# Nanobody variants against a HybE chaperone

The target is a HybE-family [NiFe] hydrogenase assembly chaperone from Pseudomonadota.

Target sequence: MIKTNAPTTQNPQSEEPWAPNPAQRLERGFNRIWQTRMQGLPMLHPRVHVQAVGFHKWKYFWLGIIVTPWCMNVILAKGQPSKWKSIPEGRRLHYPFPAGIYDFISVKDRILGEYQMCSLMSPLEEVVSDHDMAVEIAKAALEELMKPEQEPELGEPIPAIQPEVDPETIEKAVETAINRPISRRSFLRPKATQEEQES

Starting nanobody, numbered sequentially rather than by an antibody scheme: DVQLVESGGGLVQPGGSLRLSCAASGFSSRNTFMGWFRQAPGKEREFIGTILWEDAKTWYAVSEKGRFTISRDNSKNTLYLQMNSLRPEDTAVYYCARIVFRRLKPAKLYWGQGTLVTVSS

Co-folded model of the target and the binder:
């Protein structure tokens, strides 16, 4: 049996092994979803494909971003098994990052398994020109999560924490971000304005 | 209450050149993506290109034919669009935009007010 390097061989007998880095598993799963549930949908970006970006250990989680033709999501996945709590799909969770508190939603998917996600873009914005740019945006977003709030430079407003988020807005974002196709009737509505369901 | 303010638009003859500016007054542009769009009368808004502020790496729309160049000046917090070999079909209102990463909400484009470019004999 050829032994690979364990993530850590530290001597504290109390350390538990981490779950494997989910990056490759998530890439395979999202590619499968792309070829099945999401095929042919009008929101698919023509030049972006699936890539897991920047998955690394953070606190008790694996943290990274998944880039797909239809979404870009921050993902928290099981790291230390004893610290992971299985939570019903759709449940909202607040996680304190250096940049502030972020609202995550639990996902349980037959193909993707269990993780928690925060939508960065769902669907992708038209400013995203190609896959390389999407990856650079993902890298920048991971950096921004780790920057303390103390830099609202030159008048850039720090977004206020909204204690109450419109449930309808969350539901729509969850549906897109959990890779479930919006009803085909939803695509027949007039072009939505930039007014989005958030107030 | 930061705004993106475009300037430098105006009337120019076909074949001419024009440089648009976008002042990012009152906010930091570090580690951010900014870009240019335009909207001609009666048409949908068209993406031109994007720049990553920190290293000045650029991406252009697939339809872009190399007449436009995006750049920035870090010391002035200013984004530029250099437009060469202008044609009447380049007549449009030109907008700069910035991707804003938001807490508790998806990222969003933040838009300037626009500057009009008219290309005509």
């Amino acid at each position: 049996m050829i032994k690979t390097n364990a993530p850590t061989t530290q001597n504290p007998q109390s350390e538990e092994p981490w779950a494997p880095n989910p990056a490759q598993r998530l890439e395979r799963g999202f590619n499968r979803i792309w070829q099945t549930r999401m095929q042919g949908l009008p929101m698919l970006h023509p030049r972006v494909h699936v890539q897991a970006v920047g998955f690394h250990k953070w606190k008790y989680f694996w943290l990274g971003i998944i880039v797909t033709p239809w979404c870009m999501n921050v993902i928290l996945a099981k790291g230390q098994p004893s610290k992971w709590k299985s939570i019903p799909e759709g449940r909202r969770l607040h996680y304190p990052f250096p940049a502030g508190i972020y609202d995550f939603i639990s996902v349980k998917d037959r193909i993707l398994g269990e993780y928690q996600m925060c939508s960065l873009m769902s669907p992708l914005e038209e400013v995203v020109s190609d896959h390389d740019m999407a990856v650079e945006i993902a890298k920048a977003a991971l950096e921004e999560l780790m920057k303390p709030e103390q830099e609202p430079e030159l008048g850039e407003p720090i977004p206020a924490i909204q204690p109450e988020v419109d449930p309808e807005t969350i539901e729509k974002a969850v549906e897109t971000a959990i890779n479930r196709p919006i009803s085909r009737r939803s695509f027949l509505r007039p072009k939505a304005t930039q007014e989005e369901q958030e107030s | 209450d930061v705004q993106l303010v475009e300037s430098g638009g105006g009337l120019v003859q076909p074949g001419g050149s024009l440089r648009l500016s976008c002042a990012a007054s009152g906010f930091s542009s570090r580690n951010t993506f900014m870009g240019w769009f335009r909207q001609a009368p009666g048409k949908e808004r068209e993406f031109i290109g994007t720049i990553l502020w920190e290293d000045a790496k650029t991406w252009y729309a697939v339809s872009e034919k190399g007449r436009f160049t995006i750049s920035r000046d870090n010391s002035k917090n200013t984004l530029y669009l250099q437009m060469n070999s202008l044609r009447p079909e380049d007549t449009a209102v030109y907008y700069c935009a910035r991707i804003v990463f938001r807490r508790l909400k998806p990222a969003k484009l933040y838009w300037g007010q626009g500057t009009l470019v008219t290309v005509s004999s």

All structures and mutation effects here are computed predictions, not measurements.

## 1. R103H

Problem: The starting nanobody is the first reference, the design to beat. Its CDR3 residue R103 touches target G100 and Y102, hydrogen-bonds to the A99 backbone and forms a salt bridge with E149. What does R103H do?

Solution: The variant is expected to bind about equally well, so the reference stays. In a different pose, histidine rests on target Y102 and C118, which may offset the lost polar contacts.

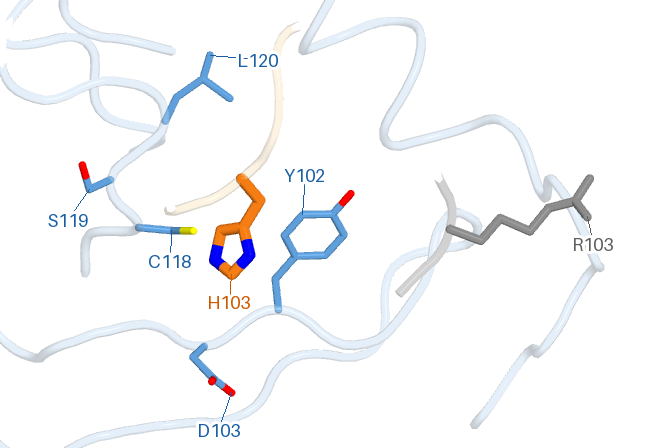
R103H near target Y102 and C118, with the old side chain gray, the new one orange and target residues blue. In every panel, a dashed line is a polar contact in that particular model; the text counts only contacts that most of the models share.

## 2. F101I

Problem: F101 in CDR3 nestles against target L120, I137, A141 and E144. How does F101I fare?

Solution: A far weaker binder is expected, and no reliable pose emerges. Isoleucine probably cannot cover this largely nonpolar patch as the ring does.

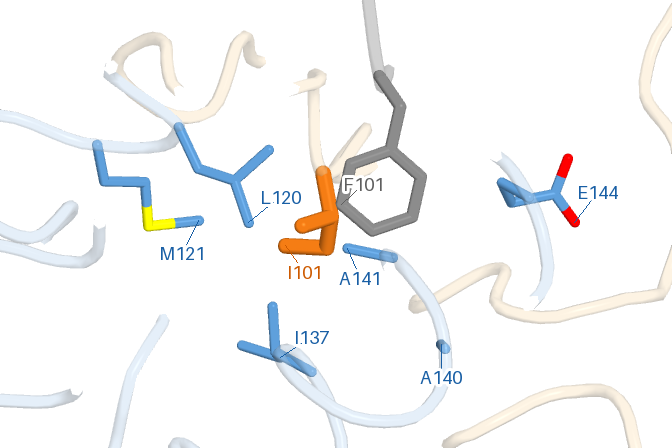
F101I on the reference pose, beside target L120, I137 and A141.

## 3. R98A

Problem: R98 in CDR3 has no consistent contact with the target. What follows from R98A?

Solution: The variant is expected to be a weaker binder, and its placement is uncertain. The contacts do not explain this, though arginine may support the loop's shape.

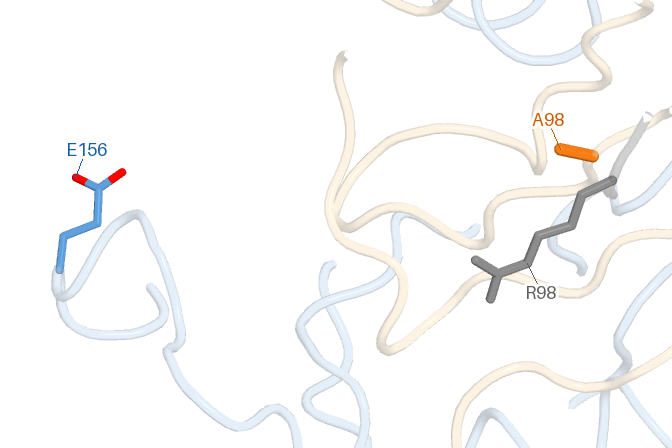
R98A with target E156.

## 4. F101L

Problem: F101L puts leucine in place of the CDR3 ring lying between target L120 and the helix carrying I137 and A141. What happens?

Solution: This variant is expected to be a much weaker binder and cannot be placed with confidence. Since both leucine and isoleucine fall short, the patch seems to need aromatic size or shape as well as hydrophobicity.

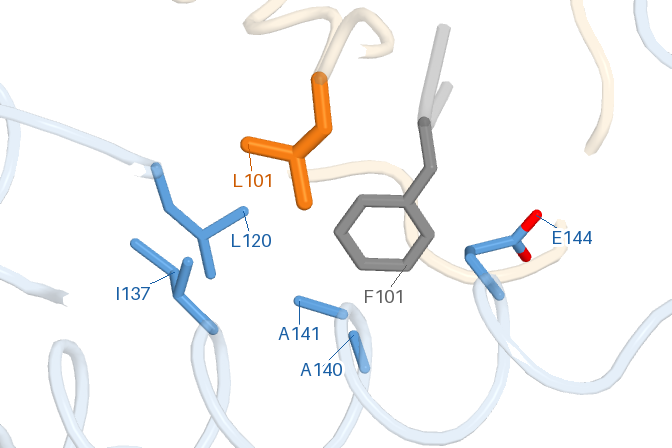
F101L beside target L120, I137 and A141.

## 5. S28F

Problem: S28 in CDR1 touches and hydrogen-bonds to target E153. What is the effect of S28F?

Solution: A stronger binder is expected, and it becomes the reference. F28 makes no lasting target contact, but the pose shifts and binder N31 gains a hydrogen bond to target E144, so the benefit may be indirect.

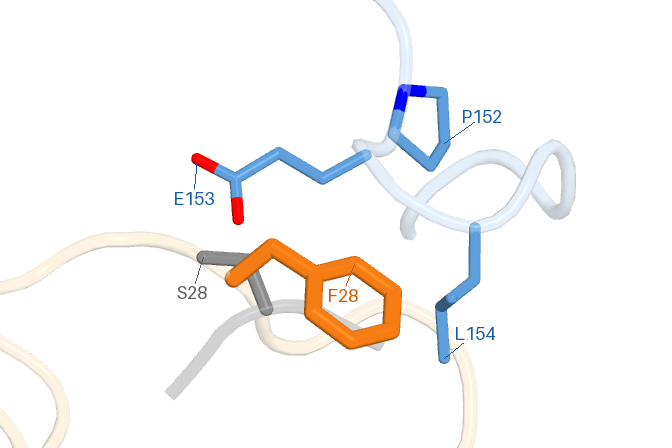
S28F near target P152, E153 and L154.

## 6. F28R

Problem: CDR1 now carries F28, without a regular partner on the target. How does F28R compare?

Solution: It is expected to be a weaker binder, so F28 stays. The pose shifts, and arginine only grazes target Q150 and E153, apparently gaining little from the nearby negative charge.

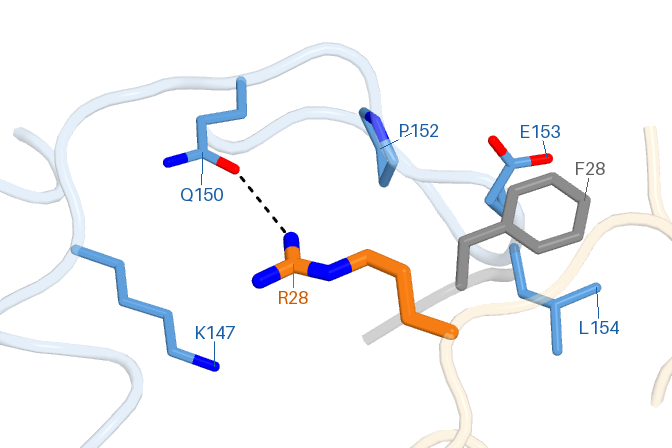
F28R near target Q150 and E153.

## 7. N31W

Problem: N31 in CDR1 lies against target A140 and E144 and hydrogen-bonds to E143 and E144. What does N31W do?

Solution: The expected result is a far weaker binder. Tryptophan meets target K139, A140, E143 and E144 in a different pose. Its bulk probably displaces the nanobody while sacrificing the amide's hydrogen bonds.

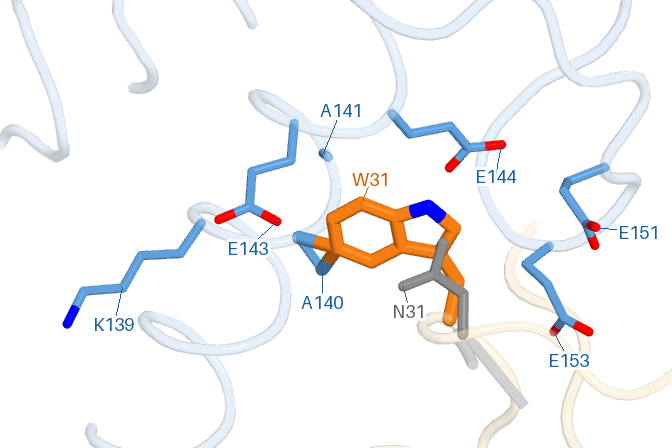
N31W beside target K139, A140, E143 and E144.

## 8. L104G

Problem: L104 in CDR3 contacts the target strand residues I101 and Y102. What happens when L104G removes its side chain?

Solution: The variant is expected to be a stronger binder and is the new reference. Binder G104 and R102 both gain backbone hydrogen bonds to target Y102. As the pose shifts, binder I99 loses its packing with target M121, and binder A107 with target L120. Glycine's small size and flexibility may let the backbone approach the strand.

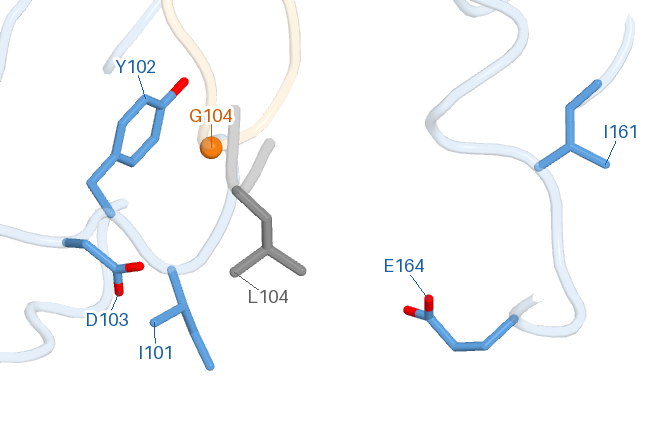
L104G beside target I101, Y102 and D103.

## 9. W59V

Problem: W59 in CDR2 covers target S129, M133 and E136 and hydrogen-bonds to D132. How does W59V fare?

Solution: A much weaker binder is expected, with no dependable pose. Valine has neither the broad ring nor its hydrogen-bond donor, and either loss could matter.

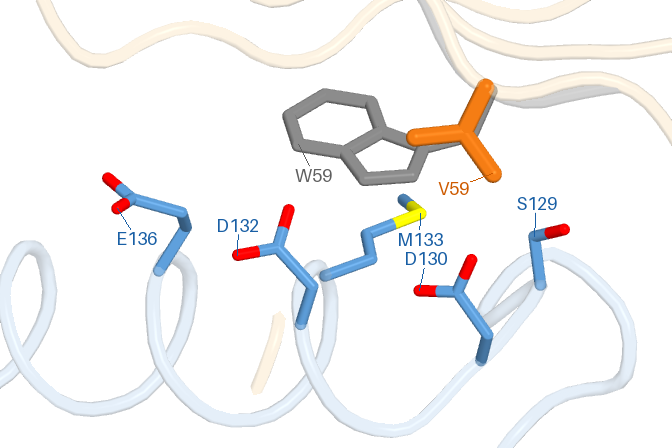
W59V on the reference pose, near target D132, M133 and E136.

## 10. L52E

Problem: L52 in CDR2 only brushes target E136. What does L52E change?

Solution: The variant is expected to be a far weaker binder, and its position is unresolved. Repulsion from target E136 is a plausible cause, as is disturbed packing within the nanobody.

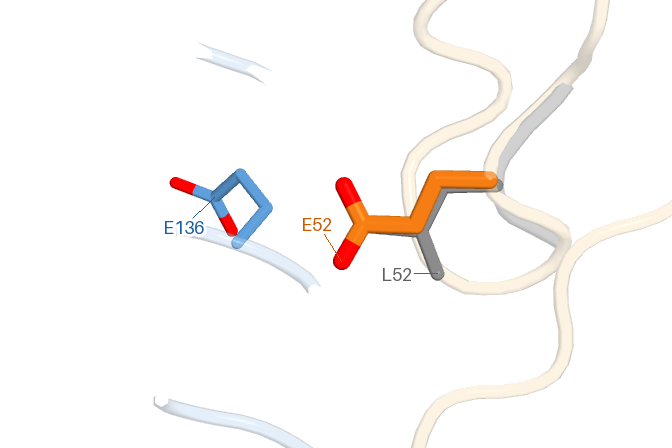
L52E on the reference pose, near target E136.

## 11. R102T

Problem: R102 in CDR3 hydrogen-bonds through its backbone to target Y102. What follows from R102T?

Solution: The mutation is expected to give a weaker binder. In the shifted pose, threonine just skims target Y102 without that bond, although binder A107 regains packing with target L120. A branched side chain may favor a less suitable backbone shape.

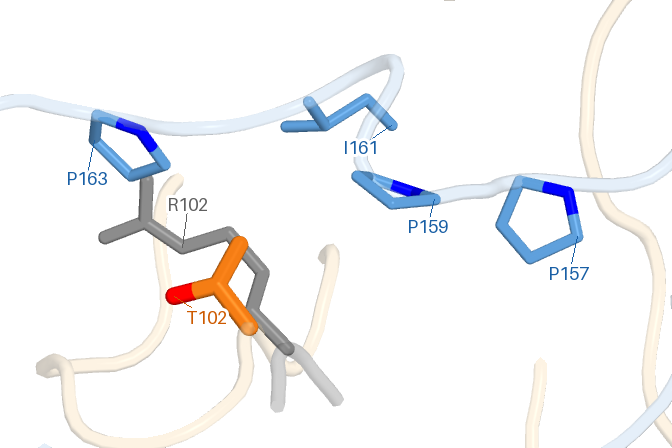
R102T with target P157, P159, I161 and P163.

## 12. W59I

Problem: W59I puts isoleucine where the CDR2 tryptophan meets target S129, D132, M133 and E136. How does it compare with the reference?

Solution: It is expected to be a far weaker binder, with no convincing pose. As with valine, an aliphatic side chain seems unable to replace the indole's reach and hydrogen bond.

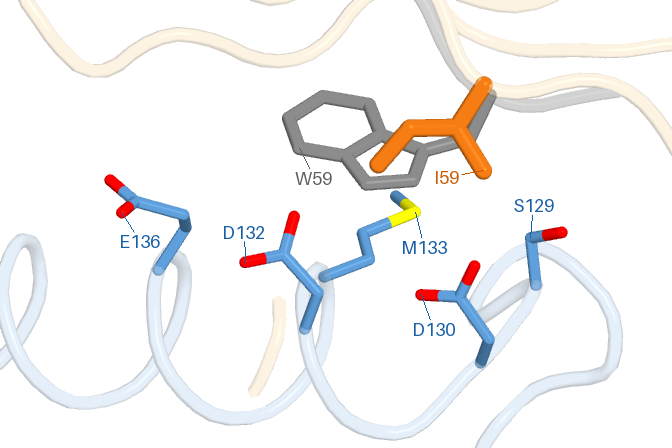
W59I on the reference pose, near target D132, M133 and E136.

## 13. G104K

Problem: G104 in CDR3 makes a backbone hydrogen bond to target Y102. What does G104K do?

Solution: A much weaker binder is expected. The pose shifts and lysine scarcely reaches target I101 and D103. Binder positions 102 and 104 lose their backbone bonds to target Y102, while binder R103 gains packing there and binder I99 on target M121. Like leucine, lysine probably holds the loop's backbone away from the strand.

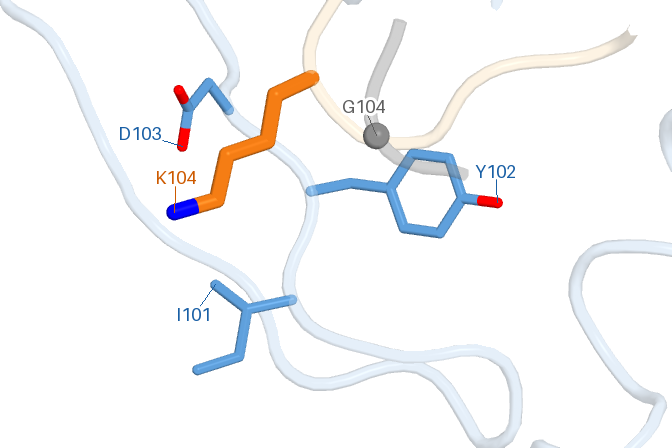
G104K beside target I101, Y102 and D103.

## 14. I99L

Problem: I99 in CDR3 sits against target V127 and I137. What is the effect of I99L?

Solution: The variant is expected to be a stronger binder and takes over as the reference. With a shift in pose, leucine keeps those contacts and adds target M121. Branching farther from the backbone likely fits this hydrophobic surface better.

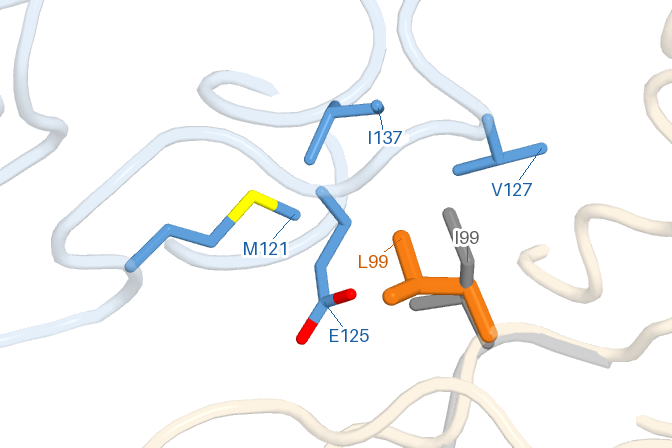
I99L among target M121, V127 and I137.

## 15. K108Y

Problem: K108 in CDR3 forms a salt bridge with target E198. How does K108Y fare?

Solution: A weaker binder is expected. The pose shifts, leaving tyrosine in glancing contact with target E125 and P157, probably a poor exchange for the charge pair.

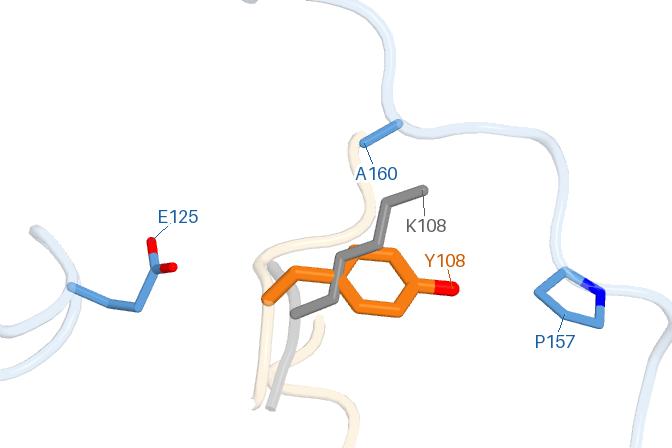
K108Y near target E125 and P157.

## 16. K108N

Problem: K108N puts a short, neutral amide in place of the CDR3 lysine paired with target E198. What happens?

Solution: This too is expected to be a weaker binder. Asparagine settles on target P157 in a shifted pose, and binder G104 loses its bond to target Y102. Binder W59 and Y60 gain contacts with target S129, and binder R103 with target A99. Both mutations at 108 remove the salt bridge, suggesting that the charge matters.

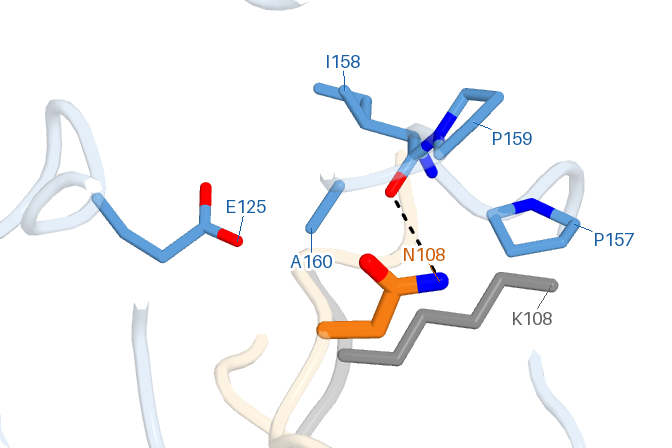
K108N near target E125 and P157.

## The best design and what the target favors

The best design carries S28F, I99L and L104G and is expected to be a far stronger binder than the start.

Final sequence: DVQLVESGGGLVQPGGSLRLSCAASGFFSRNTFMGWFRQAPGKEREFIGTILWEDAKTWYAVSEKGRFTISRDNSKNTLYLQMNSLRPEDTAVYYCARLVFRRGKPAKLYWGQGTLVTVSS

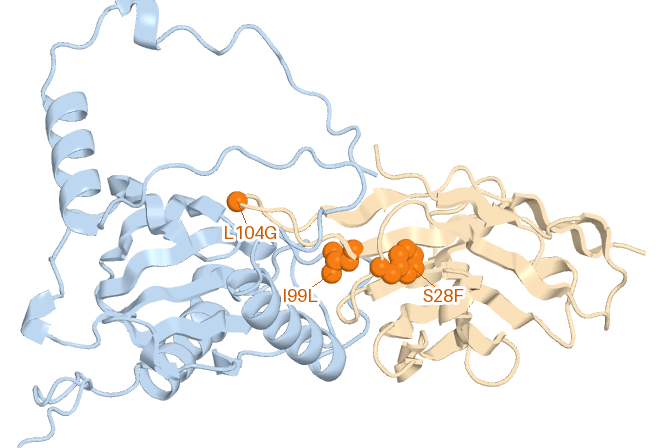
The final complex, with the target pale blue, the binder pale orange and side chains that differ from the start as orange spheres.

The predictions favor aromatic anchors on the binder: F101 against target L120, I137 and A141, and W59 against target M133 and E136 with a hydrogen bond to D132. Leucine at binder position 99 suits target M121, V127 and I137. Binder F33, F37 and F47 extend the modelled interface but are not varied here.

Around this core, they favor binder N31 for hydrogen bonds to target E143 and E144, binder G104 for a backbone bond to target Y102, and binder K108 opposite target E198. Binder F28, R98 and R102 are also preferred, perhaps for their effects on loop shape, while position 103 tolerates histidine.

On the binder, the predictions argue against aliphatic replacements for the anchors, a bulky ring at 31, long side chains at 104, a negative charge at 52 and loss of the positive charge at 108.